Client: The target is a DNA ligase from unclassified Caudoviricetes.

Target sequence: MNLFSIAKKKQTEEIVQDDNSRKIYELINRRRRQMLIHSIIYYRLDANIIDDTTFNVWGRELLDLQTKYPEISKMVPMYEAFKNWDATTGYDLPMTNNHDIEVAKMLIKYEEVKNEK

Starting binder: MSEDLKEIIEILIVILEAFFPGDIDVEKILEKLKKLKEKKDDKIVKKELKEIFKELKKAFNDPEIDDFYKFFEELD

Predicted structure:
């Protein structure tokens, strides 16, 4: 399973030429991952480890970035899933990847350890 | 190293790989974390983890990192 190693193949060097564009690329990528993983936690695993406010703030930030930087947004992974996403819910995001589901399970387990203190 | 520190390193690797895929600065930090898993001295591990968290906070200012850093500080 080498999907992450494909994404790590220095996409920033191929797609963006300056530090600002690279930082925008990486932020869009991170926010898409955050929306997806926390949606898996909520909808598939029946749990929740972040505040609704945090999820909504990240979602609105992602939409603003995608609008302001459309050419960069098209280059970032998961573009098709997010191009028409309206940040109201993560229900329609592509939550079927087994690796992503396992990541979500590990984050829930870690959150439980934190709260037992 | 203690089980708490080992767990912290493993979860931090999971967070960084899950949320920062392809980030060149994070890839350097991931290499440091993977090498750190092999060390046995708790004091060395704690010191290096503190430096890694400072790098992450300075570079990203991301709530996911901040929440985890607060937890790490409380173990100290």
């Amino acid at each position: 399973m080498n999907l992450f190693s494909i994404a790590k193949k220095k996409q920033t060097e191929e797609i963006v030429q300056d530090d600002n564009s690279r930082k925008i690329y990486e932020l869009i990528n991170r926010r898409r991952r955050q929306m997806l993983i926390h949606s898996i936690i909520y909808y598939r695993l029946d749990a929740n480890i972040i505040d609704d406010t945090t999820f909504n703030v990240w979602g609105r930030e992602l939409l603003d970035l995608q609008t302001k930087y459309p050419e960069i947004s098209k280059m970032v992974p998961m573009y098709e899933a997010f191009k028409n996403w309206d940040a109201t819910t993560g229900y329609d995001l592509p939550m079927t990847n087994n690796h992503d589901i396992e990541v979500a399970k590990m984050l829930i387990k870690y959150e439980e350890v934190k709260n037992e203190k | 190293m203690s089980e708490d520190l080992k767990e912290i390193i493993e979860i931090l690797i999971v967070i960084l790989e899950a949320f920062f895929p392809g980030d060149i600065d994070v890839e350097k930090i991931l290499e440091k974390l993977k090498k750190l898993k092999e060390k046995k001295d708790d004091k060395i591990v704690k010191k290096e983890l503190k430096e890694i968290f400072k790098e992450l906070k300075k570079a990203f200012n991301d709530p996911e990192i901040d929440d985890f850093y607060k937890f790490f500080e409380e173990l100290d």

Consultant: All structures and binding changes here are computed predictions, not measurements.

Client: The first variant is E7L+D62E. Binder E7, in helix 1, grazes target V113, while loop residue D62 forms salt bridges with target R30 and R31 and a hydrogen bond with Q34. True or false: the pair weakens predicted binding.

Consultant: False, predicted binding is stronger, and this becomes the template. L7 and binder V14 now rest against target Y110, while E62 keeps the polar links and adds packing against R30. Leucine suits an aromatic surface and glutamate reaches farther, but neither can be credited alone.

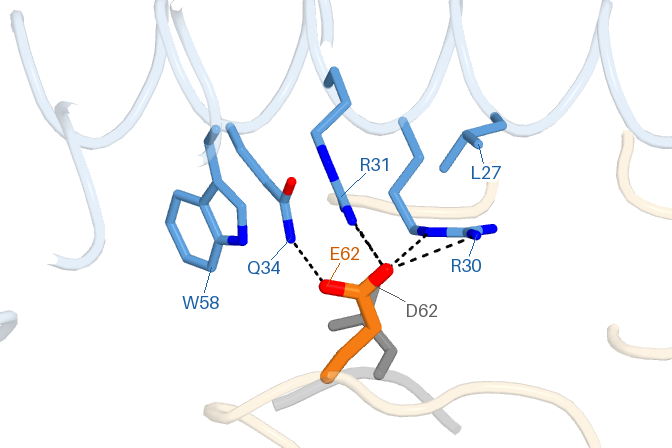
D62E beside target L27, R30, R31, Q34 and W58, with the old side chain gray, the new one orange and target residues blue. Only one of the repeated predictions is pictured each time, with dashes for its possible hydrogen bonds; the discussion ignores those that don't recur across predictions.

Client: Binder D23, in a loop, lies against the like-charged target E26, and F71, in helix 4, against target K114 and K117. Does D23P+F71Y push affinity up or down, in your opinion?

Consultant: Down, as modelled, so the template stays. Both new residues keep the same partners and a charge clash disappears, so the contacts don't explain the loss.

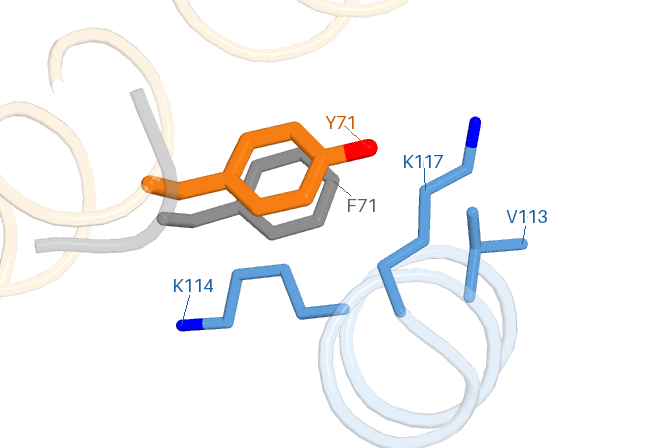
F71Y beside target V113, K114 and K117.

Client: F19, in binder helix 1, nestles among target R33, Q34, I37 and L107. Is F19N deleterious?

Consultant: Yes, it is predicted to be severely so. No reliable bound arrangement emerges, so there are no new contacts to describe. A small polar amide probably cannot replace a large ring in this partly hydrophobic site.

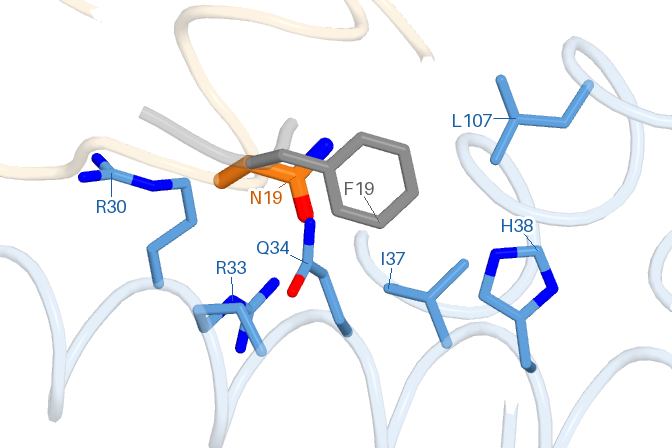
F19N amid target R30, R33, Q34, I37, H38 and L107.

Client: With F71M, replacing the ring that leans on target K114 and K117, is binding tightened or loosened?

Consultant: Seemingly neither, by prediction, and the template keeps F71. Methionine retains only the K117 contact, which suggests that a ring is dispensable here.

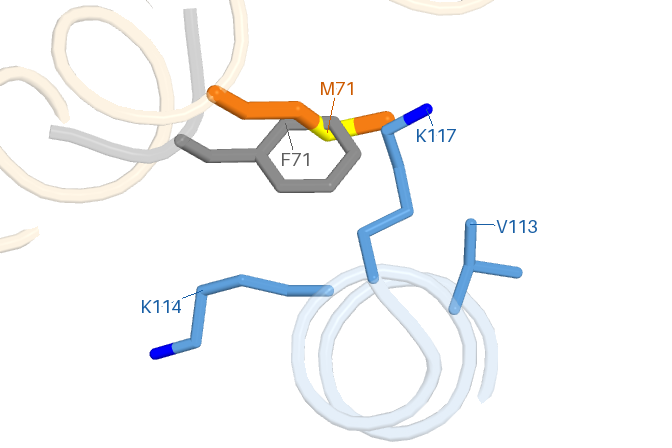
F71M near target V113, K114 and K117.

Client: Binder I11, in helix 1, sits against target Y110. True or false: I11L makes a weaker binder.

Consultant: True, it is expected to be weaker. L11 still meets Y110, but binder V14 no longer does. Moving the side chain's branch may disturb the fit around the tyrosine, even though the chemistry hardly changes.

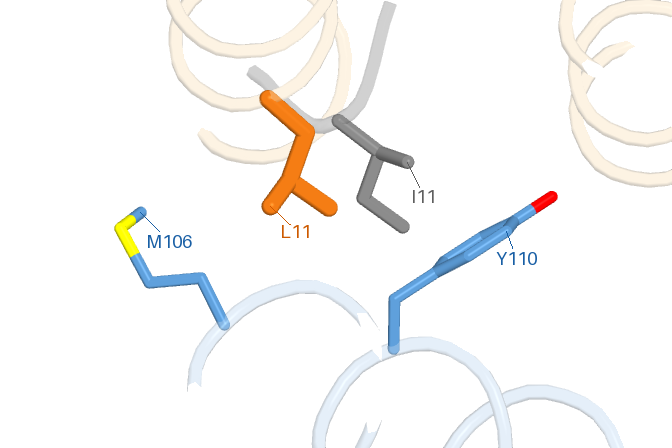
I11L beside target M106 and Y110.

Client: F19H+F60K changes the ring among target R33, Q34, I37 and L107, plus a loop residue that brushes target R30. I'd welcome your opinion on whether affinity goes up or down.

Consultant: Far down, in the prediction. H19 hydrogen-bonds to target Q34 but loses the packing, and K60 only grazes target E26. The binder shifts, and the losses include its D4 salt bridge to target K117 and its E62 bond to Q34. A polar residue at 19 is a plausible cause, given F19N, though K60 may contribute.

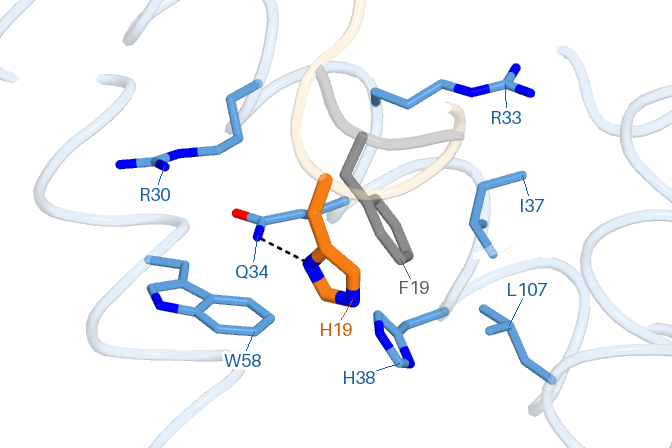
F19H amid target R30, R33, Q34, I37, H38, W58 and L107.

Client: Is F60Q, altering only that light touch on target R30, deleterious?

Consultant: No, it is computed to be neutral, and is not kept. Q60 hydrogen-bonds to R30 and binder F71 reaches target Y110, while binder V14 leaves Y110 and E62 loses its bond to target Q34. The gains and losses may cancel.

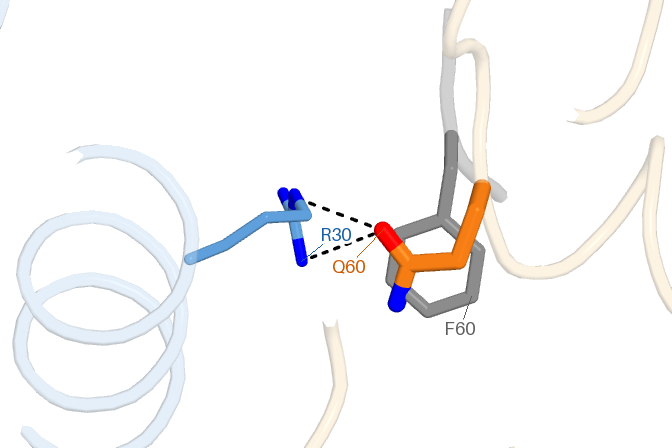
F60Q beside target R30.

Client: With F19M, again replacing the ring against target R33, Q34, I37 and L107, is binding tightened or loosened?

Consultant: Loosened, by the look of the prediction, though less than with F19N. M19 holds R33, Q34 and I37 but misses L107. New contacts elsewhere, including a salt bridge from binder D23 to target R30, don't compensate. Hydrophobicity seems to do part of the job, and the ring's bulk and shape the rest.

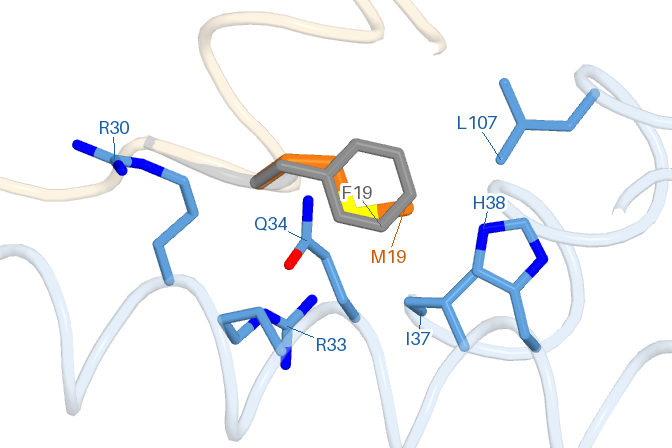
F19M amid target R30, R33, Q34, I37, H38 and L107.

Client: Binder D4, in helix 1, forms a salt bridge with target K117, and loop residue F20 lies against target R30. True or false: D4E+F20H weakens binding.

Consultant: False; modelled binding barely shifts, so the template stands. E4 loses the bridge, while H20 keeps the packing and adds a hydrogen bond to R30, which also pairs with binder D23. Gains at one site may offset the loss at the other.

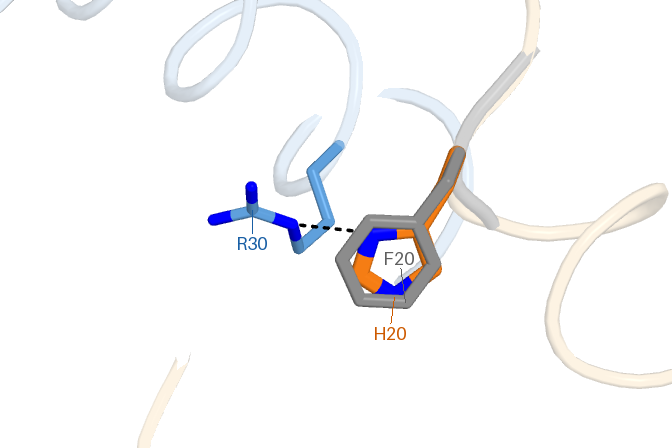
F20H beside target R30.

Client: Binder E62 engages target R30, R31 and Q34. E64, in helix 4, hydrogen-bonds to target Q34 and H38 and rests on W58. Would you say E62D+E64G sends affinity up or down?

Consultant: Predicted affinity goes sharply down. D62 keeps only the salt bridges, G64 scarcely reaches W58, and binder P63 loses that tryptophan too. Glycine removes a well-connected side chain and may destabilize the helix, making it the likelier cause, though this variant doesn't isolate it.

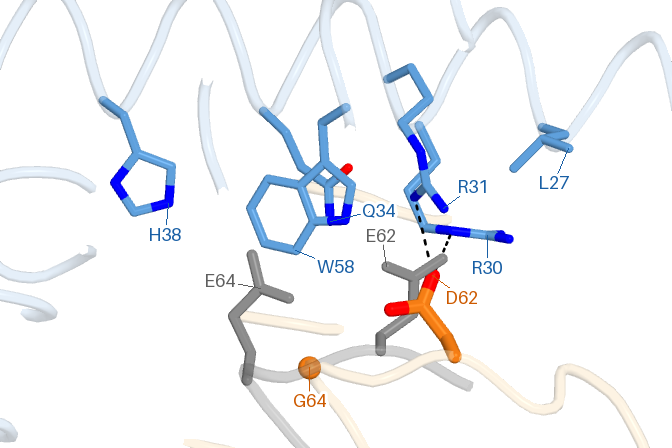
E62D+E64G beside target L27, R30, R31, Q34, H38 and W58.

Client: Is E62T deleterious, at the position that bridges to target R30 and R31 and bonds to Q34?

Consultant: Yes, deleterious in the prediction. T62 merely skims R30. Short and uncharged, threonine gives up the salt bridges and the hydrogen bond together, which probably accounts for the loss.

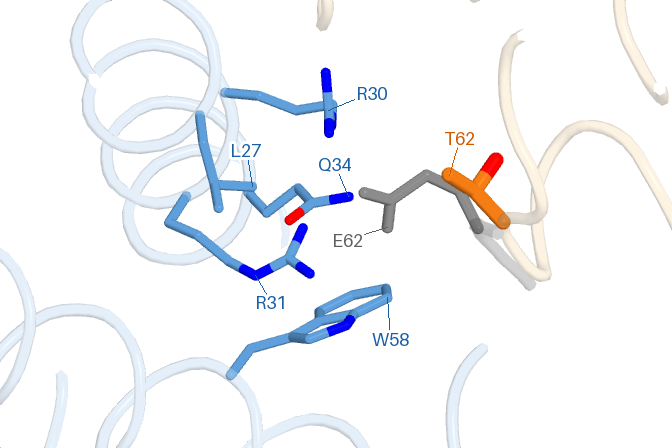
E62T near target L27, R30, R31, Q34 and W58.

Client: With D23E, lengthening the loop acid that sits against target E26, is binding tightened or loosened?

Consultant: Tightened, as computed, and D23E joins the template. E23 remains near E26 but forms a salt bridge with target R30. Binder I24 gains packing against target R22 and a backbone hydrogen bond with E26, while binder P21 loses one with target N29. The extra length may let the acid reach R30 while its neighbor settles onto the target.

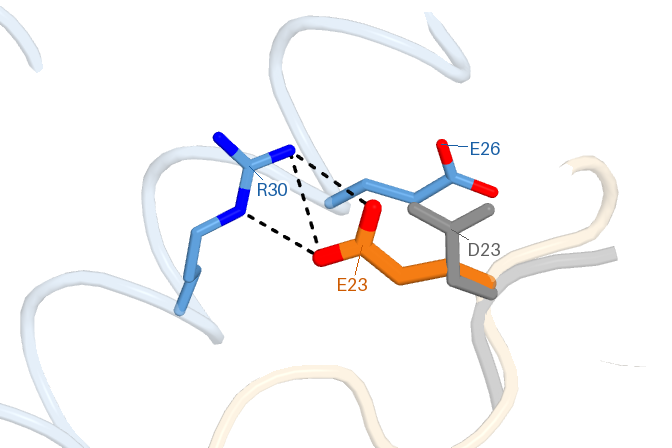
D23E beside target E26 and R30.

Client: True or false: E23N, replacing the acid that now touches target E26 and pairs with R30, makes a weaker binder.

Consultant: True, predicted binding weakens. N23 hydrogen-bonds to E26, but the salt bridge goes, along with binder I24's new contacts and F60's packing against R30. Relieving the repulsion apparently doesn't repay those losses.

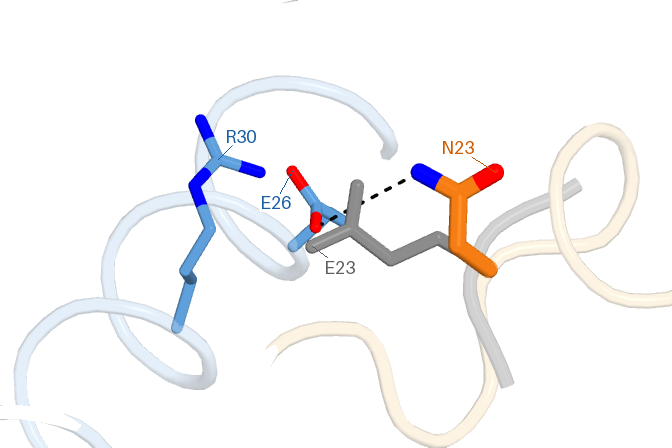
E23N beside target E26 and R30.

Client: And your opinion on E23S, at that same contact with target E26 and R30: up or down?

Consultant: Down, by a large predicted margin. S23 hardly reaches E26, and both the bridge and binder I24's contacts vanish. Serine may fare worse than asparagine because it offers almost no contact in return.

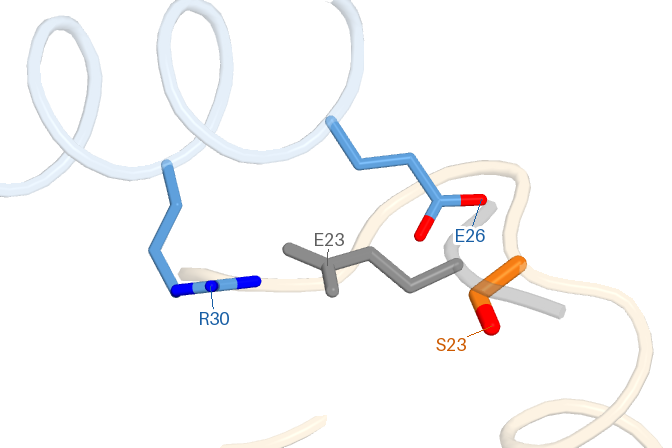
E23S beside target E26 and R30.

Client: Binder F68, in helix 4, has no lasting contact with the target in the template. Is F68L deleterious?

Consultant: No; it is predicted to be advantageous, and is carried forward. L68 only brushes target K114, but binder I11 now packs against that lysine. A smaller side chain may let the helices settle more snugly, an indirect effect that the contacts only hint at.

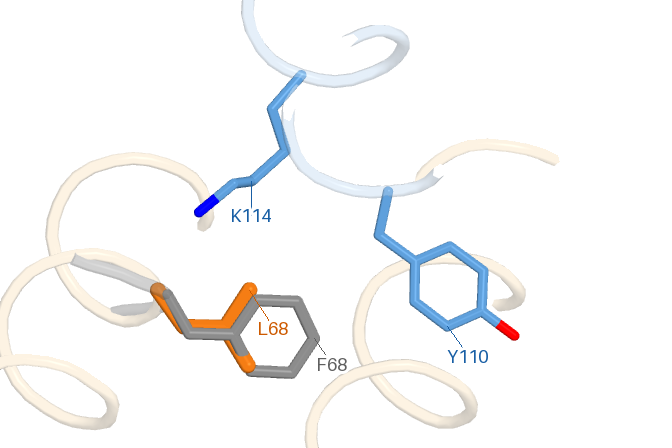
F68L near target Y110 and K114.

Client: Binder E38, in helix 2, makes no stable target contact, whereas E62 engages target R30, R31 and Q34. With E38K+E62D, is binding tightened or loosened?

Consultant: Seemingly neither, as modelled, so the template is unchanged. D62 keeps only the Q34 hydrogen bond, while binder E64 trades target Q34 for H38 and I50. That rearrangement may cushion the lost salt bridges. The result also suggests that E62D was not the main problem in E62D+E64G.

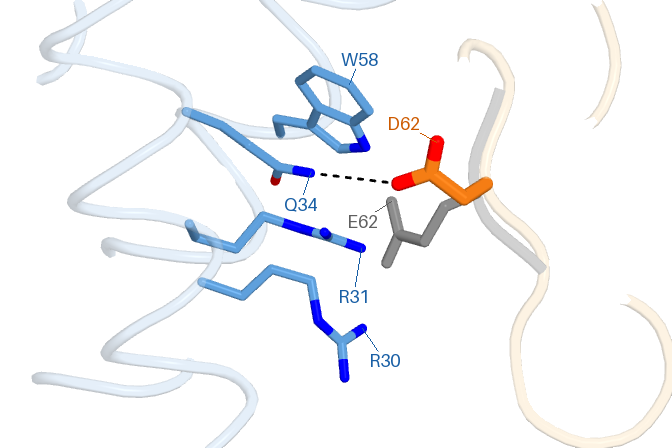
E62D beside target R30, R31, Q34 and W58.

Client: Which design comes out best overall?

Consultant: The one carrying E7L+D23E+D62E+F68L, which is predicted to bind far better than the start, with a confidently modelled interface.

Final binder: MSEDLKLIIEILIVILEAFFPGEIDVEKILEKLKKLKEKKDDKIVKKELKEIFKELKKAFNEPEIDDLYKFFEELD

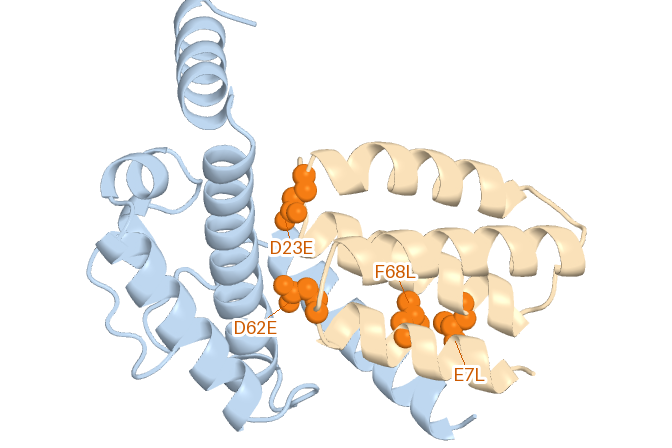
The whole final complex, with the target pale blue, the binder pale orange and the side chains that differ from the start as orange spheres.

Client: What does this target want from a binder?

Consultant: The predictions favor a large hydrophobic ring at binder position 19, set among target R33, Q34, I37 and L107. Along the same helix, they favor aliphatic L7, I11 and V14 around target Y110, with isoleucine preferred to leucine at 11.

They also favor acids facing the target's arginines: glutamate at 23 for R30, and glutamate, or perhaps aspartate, at 62 near R30, R31 and Q34. Binder E64 appears worth keeping against target Q34 and W58, and leucine is preferred to phenylalanine at 68. Positions 4, 20, 60 and 71 tolerate some change.

The predictions argue against polar residues or methionine at 19, short neutral side chains at 23, threonine at 62 and, probably, glycine at 64.